Researcher: The target is an HTH MarR-type domain-containing protein from Acidipropionibacterium: MTEVTDEGRVAEALFESIGQFRRRVRRRVGPAWGPSGHTRAEGELLRHVRRNPGTTVSAAAHDLGMAVNTVSTLVSRLVSAGSLVRTTDPRDRRVARLELSEEAVARIGDWRDARVALTAAALEALSAADRRTLEAALPVLDRLTGLIDADAHDGVAPTPDQEES

The starting design is a 77-residue minibinder: PKLKDLTLEQAIEKLEEAFKNYEVTSEESIEYAKEKVREYKEGKITKEQMEDEAEKYLDERSFAAGEAFFYFVWEYR

In silico complex, binder last:
Amino acid sequence: MTEVTDEGRVAEALFESIGQFRRRVRRRVGPAWGPSGHTRAEGELLRHVRRNPGTTVSAAAHDLGMAVNTVSTLVSRLVSAGSLVRTTDPRDRRVARLELSEEAVARIGDWRDARVALTAAALEALSAADRRTLEAALPVLDRLTGLIDADAHDGVAPTPDQEES
Amino acid sequence: PKLKDLTLEQAIEKLEEAFKNYEVTSEESIEYAKEKVREYKEGKITKEQMEDEAEKYLDERSFAAGEAFFYFVWEYR
């Protein structure tokens, strides 16, 4: 026998609302890394380099759980595509350091600005009361996330999962 | 080319390439997505219905599968 609690109903509605919002914005704005289908591994590497400018192939491979030669191949493809810049370390010419190209930085910035502009325009069309309700909900969502993190840390051994339903 | 201009076989081939690029291996997810593309190409649903139904279903299984489908449609928009 399965019962739906009030908390269960709210949780389902939360995931559905957030998912729909995210998908609708994505459809309007498009992909962050350009129109072509980067592989999953290429996308992960790009995100990693964005967070860690100046990282090395070996450090990125370690942090991403990939073989060094796999990351080296991905870097070569992304440099050829104009998304990454590879420079040699002036102290050790065997060391390559990675940064997003200026074009890639500009592209992700434009993508972020477009998401914000689209969402801000929609917020302006809401009633003032509805805007205030959404604004007040933001710190509550932060606290909810913190409770989920604490429970996973305290009660369950970590499992390396993607964010999935 | 736009998705409407591809044959069903071409659309399925491009969809499979997108799933391969995102390492989507779930046969259930792949077959669901193919069926939605088929329904669209057969005129049973609109492009928007295909996007809404397929992306929701796939996102509920994994973000990678939903992203693969989104990129496929975006590439051929």

How does it sit?

Modeller: Every structure and binding outcome here is computed, with no experiment behind it. The binder's third helix lays E48, E51, D52, E55 and D59 along the target's arginines R22, R23, R24, R26 and R27, forming salt bridges. On its fourth helix, F63 rests against target R22 and E163, while F70, Y71 and W74 gather around target P31. From the first helix, N21 makes a backbone hydrogen bond with target R40. This design is our template until a mutant outranks it.

Researcher: Is the binder worse than the template after E51W and K56E?

Modeller: Yes, it is predicted to bind worse. In helix 3, W51 still lies against target R27 but cannot keep the salt bridge, and E56 gives up the lysine's contact with target R23. Binder E55 gains a bridge to R27, but D59 loses those to target R22 and R26. The two swaps' effects can't be separated.

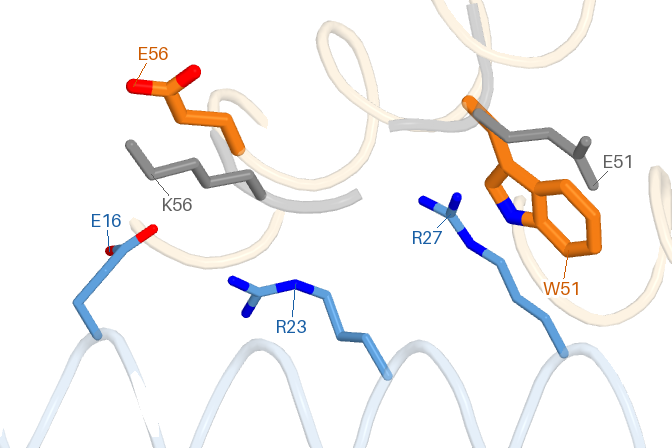
E51W and K56E near target E16, R23 and R27, with old side chains gray, new ones orange and target residues blue. These views use one predicted model apiece and draw its polar contacts as dashes; the text follows the consensus of the predictions, so the two can differ.

Researcher: Does E55D favour or disfavour binding?

Modeller: It disfavours predicted binding. The shorter acid contacts target R23 and pairs with R27 instead of R26, while binder D59 loses its bridge to target R22. The charge is unchanged, so glutamate's extra reach probably matters here.

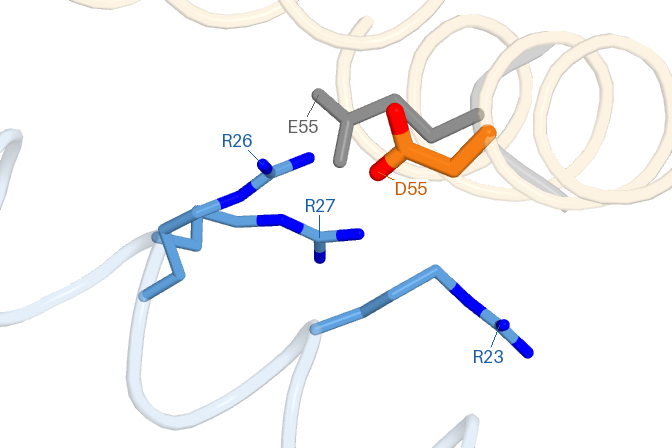
E55D with target R23, R26 and R27.

Researcher: Can a mutant with E60Y and S62D out-bind the template?

Modeller: No, it falls short in the prediction. Neither original residue, in helix 3 or the following loop, holds a steady target contact. Y60 only grazes target E16, and D62 finds no partner. Binder D59 again loses target R22, but the contacts say little about why.

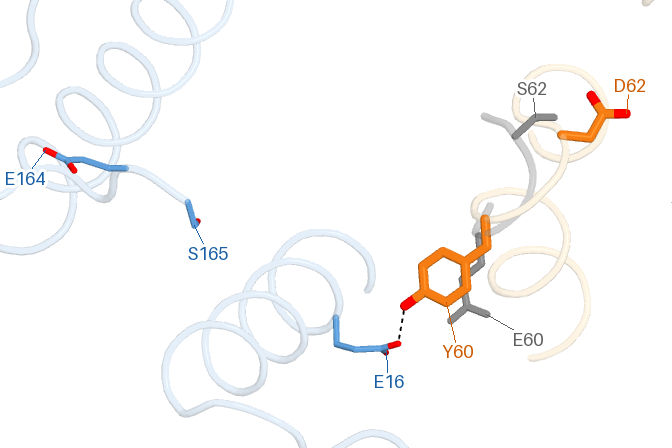
E60Y and S62D with target E16, E164 and S165.

Researcher: What consequence do E48M and F70H have?

Modeller: Predicted binding becomes far weaker, and the binder can no longer be placed reliably. Methionine cannot replace E48's salt bridge to target R24. Histidine is smaller and more polar than F70, which covers target R26, G30 and P31. Either loss could contribute.

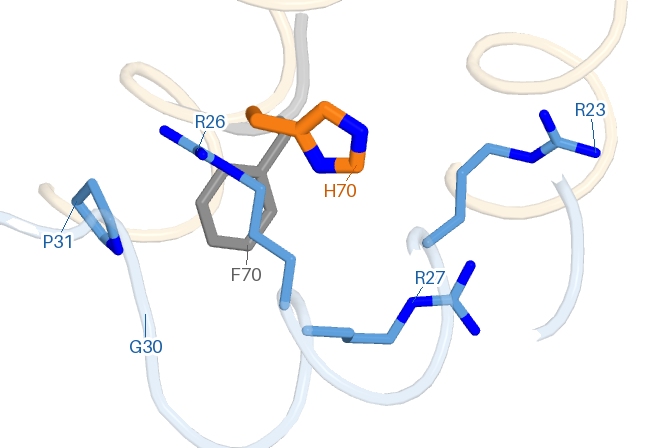
F70H with target R23, R26, R27, G30 and P31.

Researcher: Is the binder worse after E51S?

Modeller: No, it is expected to bind about the same. Serine just brushes target R27, where glutamate both lay against it and paired with its charge. That bridge seems dispensable, perhaps because binder D52 also pairs with R27. The template keeps E51.

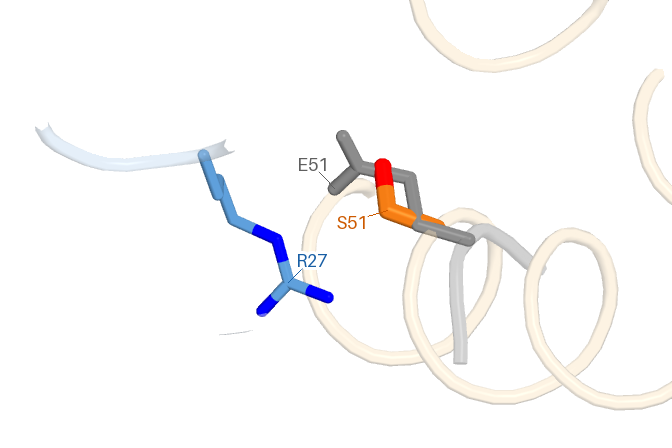
E51S beside target R27.

Researcher: Do F63E and F70L favour or disfavour binding?

Modeller: They strongly disfavour it in the prediction, leaving no dependable binding arrangement. Both remove aromatic rings from helix 4. F63 lay against target R22 and E163, so an acid there might be attracted by one and repelled by the other. Leucine keeps position 70 hydrophobic but lacks a flat face. I can't divide the blame.

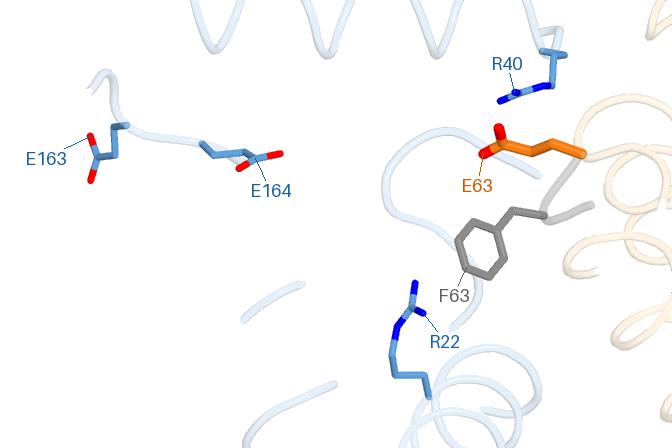
F63E with target R22, R40, E163 and E164.

Researcher: Can the K56R, G66S mutant out-bind the template?

Modeller: No, the prediction is a tie. R56 trades lysine's contact with target R23 for a salt bridge to target E16. In helix 4, S66 hydrogen-bonds to target R26, which glycine only skimmed. Binder D59, however, loses its bridges to target R22 and R26, so gains and losses may cancel. Neither swap is kept.

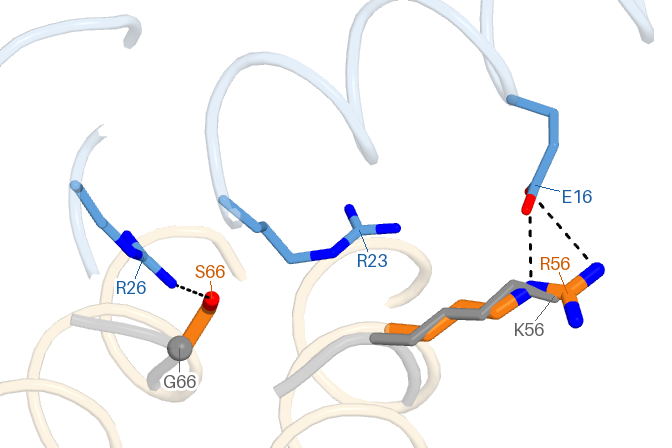
K56R and G66S with target E16, R23 and R26.

Researcher: What do D52R and R61K do to binding?

Modeller: Predicted binding becomes weaker. D52 paired with target R24 and R27, and arginine puts a positive charge beside both. Binder N21's backbone bond and D59's bridge to target R26 also disappear. Position 61 has no lasting target contact either way, so repulsion at 52 is the likelier cause, though it isn't isolated.

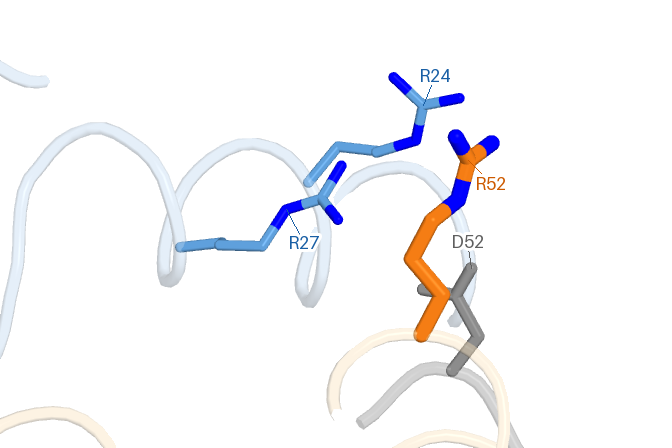
D52R beside target R24 and R27.

Researcher: Is the binder worse after F70R?

Modeller: Yes, far worse by prediction, with no trustworthy placement on the target. This single swap shows that position 70 matters by itself. A flat, nonpolar ring suits the surface formed by target G30, P31 and the stem of R26. A flexible, positive side chain presumably fits poorly there and is repelled by the nearby arginines.

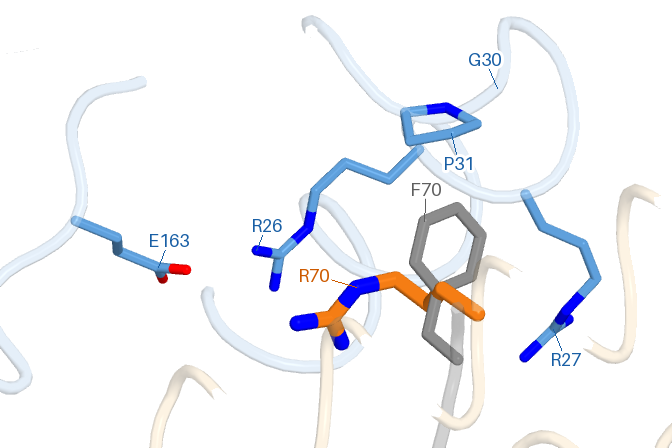
F70R with target R26, R27, G30, P31 and E163.

Researcher: Do E55V and G66M favour or disfavour binding?

Modeller: They greatly disfavour modelled binding, and how the binder sits becomes uncertain. Valine removes E55's salt bridge to target R26, while methionine adds bulk where glycine sat close to that same arginine. Lost pairing and crowding are both plausible.

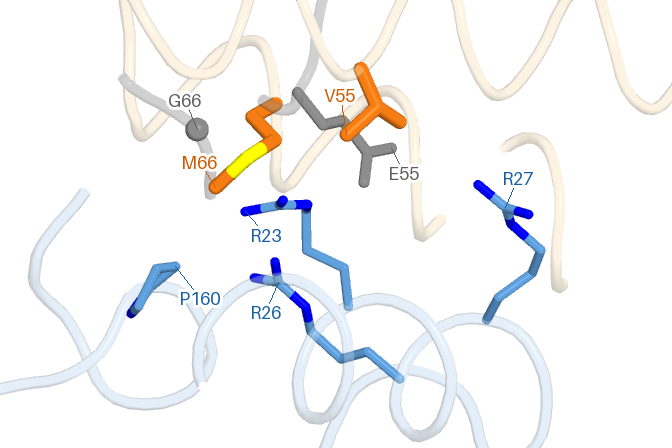
E55V and G66M with target R23, R26, R27 and P160.

Researcher: Can a mutant with Y71L and E75R out-bind the template?

Modeller: No, it is predicted to fall far short, and no convincing complex emerges. In helix 4, Y71 rested on target P31 and E75 against target S36. Aromatic rings stack well on proline, so leucine may be a poor substitute. Adding positive charge against an arginine-rich target could also hurt.

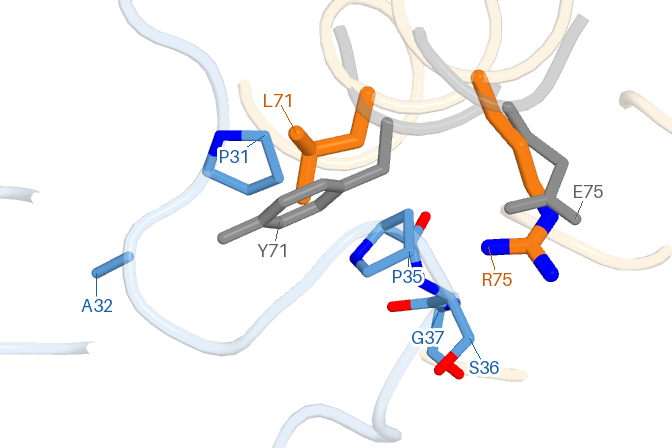
Y71L and E75R, laid onto the earlier design's pose, with target P31, A32, P35, S36 and G37.

Researcher: What consequence do F63W and F70W have?

Modeller: Computed binding becomes weaker. W63 keeps target R22 and exchanges E163 for R26. W70 keeps the phenylalanine's contacts and adds a hydrogen bond to the backbone of target R26. Yet binder N21 loses its bond to target R40, and D59 its bridge to target R22. The larger rings may nudge the rest of the interface out of place.

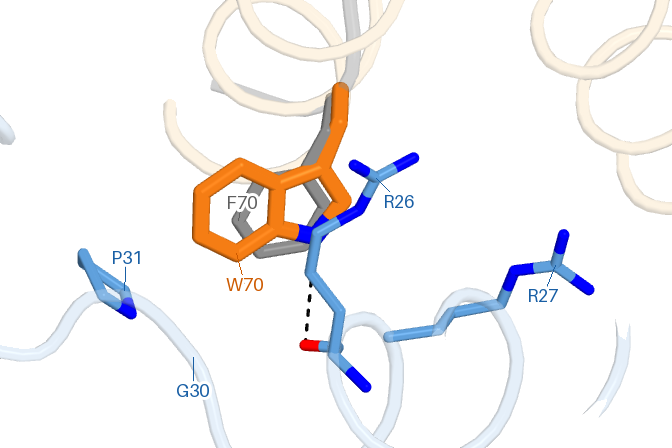
F70W with target R26, R27, G30 and P31.

Researcher: Is the binder worse after Y22V and E67Q?

Modeller: Yes, it is expected to bind worse. In helix 1, the binder's Y22 lightly touched target H38 and R40, and valine loses that contact. In helix 4, Q67 skims target R26 as glutamate did, and also R47. Binder N21's backbone bond, E51's close contact with target R27 and D59's bridge to target R22 all go. Y22 may help seat its neighbour N21, but the lost charge at 67 could matter too.

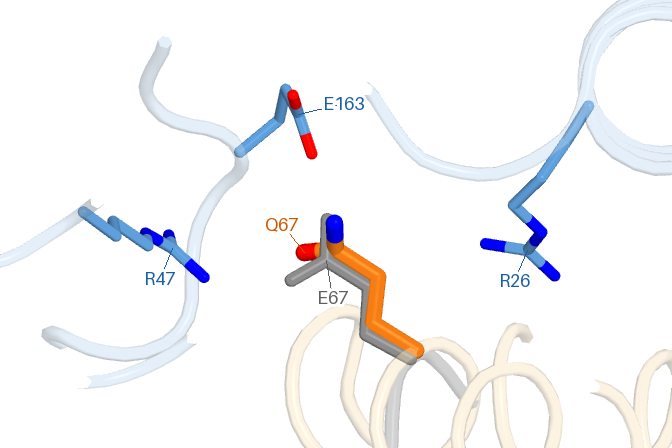
E67Q, with the old binder laid onto the new pose, near target R26, R47 and E163.

Researcher: Do E67Y and E75Y favour or disfavour binding?

Modeller: They favour predicted binding, and this mutant becomes the template. Y67 lies against target D161, where glutamate had only a glancing contact with target R26. Y75 gives up the contact with target S36 and finds no steady replacement. Binder N21 and Y22 now press against target H38, and Y22 hydrogen-bonds to the backbone of target G37. These gains apparently outweigh D59 losing target R22 and W74 losing target G30. Y67 looks the likelier contributor, but neither swap is tested alone.

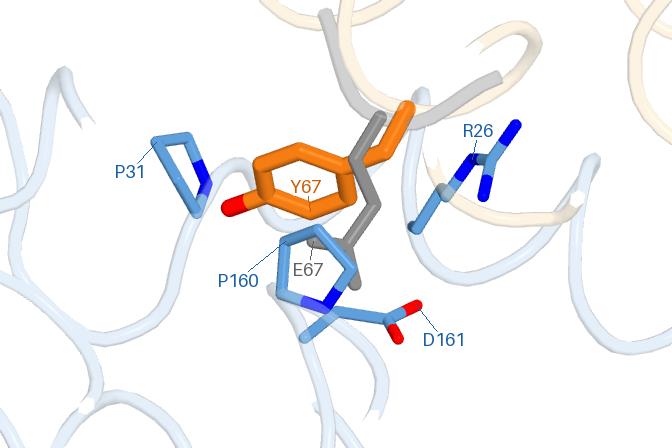
E67Y with target R26, P31, P160 and D161.

Researcher: Can D52P out-bind that template?

Modeller: Yes, by prediction it can, and the swap is kept. Proline gives up the bridges to target R24 and R27, only brushing R27, and binder E51 loses its bridge as well. Meanwhile, E55 settles against target R23 and R27 and pairs with R27. Proline often disturbs helices, so a local shift might seat E55 better, though the contacts don't establish that. Position 52 can evidently do without a negative charge here, whereas the earlier mutant with a positive one fared worse.

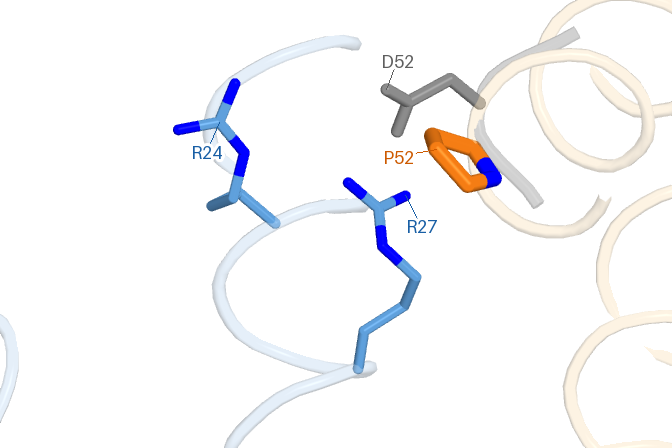
D52P beside target R24 and R27.

Researcher: Which design is best overall?

Modeller: The one carrying E67Y, E75Y and D52P: PKLKDLTLEQAIEKLEEAFKNYEVTSEESIEYAKEKVREYKEGKITKEQMEPEAEKYLDERSFAAGYAFFYFVWYYR

It is predicted to bind far better than the starting design, with a confidently modelled interface.

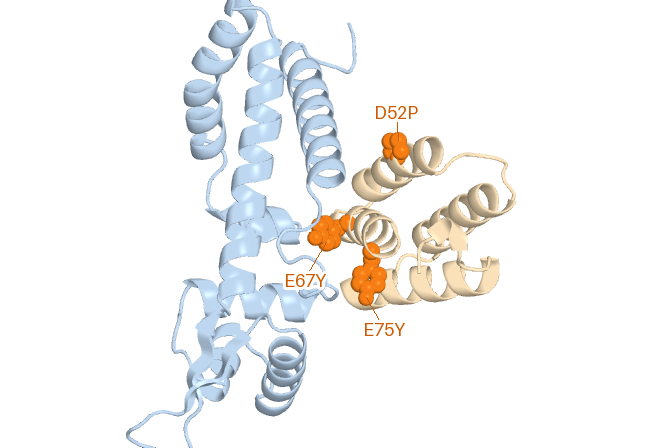
The whole final complex, with the target pale blue, the binder pale orange and side chains that differ from the start as orange spheres.

Researcher: So what does this target want from a binder?

Modeller: The predictions favour acids facing its arginine-rich helix. In the final design, binder E55 pairs with target R26 and R27, and D59 with target R22, R23 and R26. Glutamate does better than aspartate at 55. Binder K56 complements target E16, while the bridges from 51 and 52 appear expendable.

They also favour aromatic rings on helix 4. Binder F70, Y71 and W74 surround target P31, with Y71 hydrogen-bonding to the backbone of target G34 and P35. Binder F63 meets target V156 and T159, and Y67 covers target T159 to D161, hydrogen-bonding to D161. From helix 1, N21 and Y22 hold the target's G37 to R40 stretch through backbone bonds and close packing.

The clearest thing to avoid is arginine at 70, where no mutant matches phenylalanine. On the weaker evidence of paired swaps, the predictions also discourage positive charge at 52, bulk at 66, and losing the rings at 22, 63 or 71.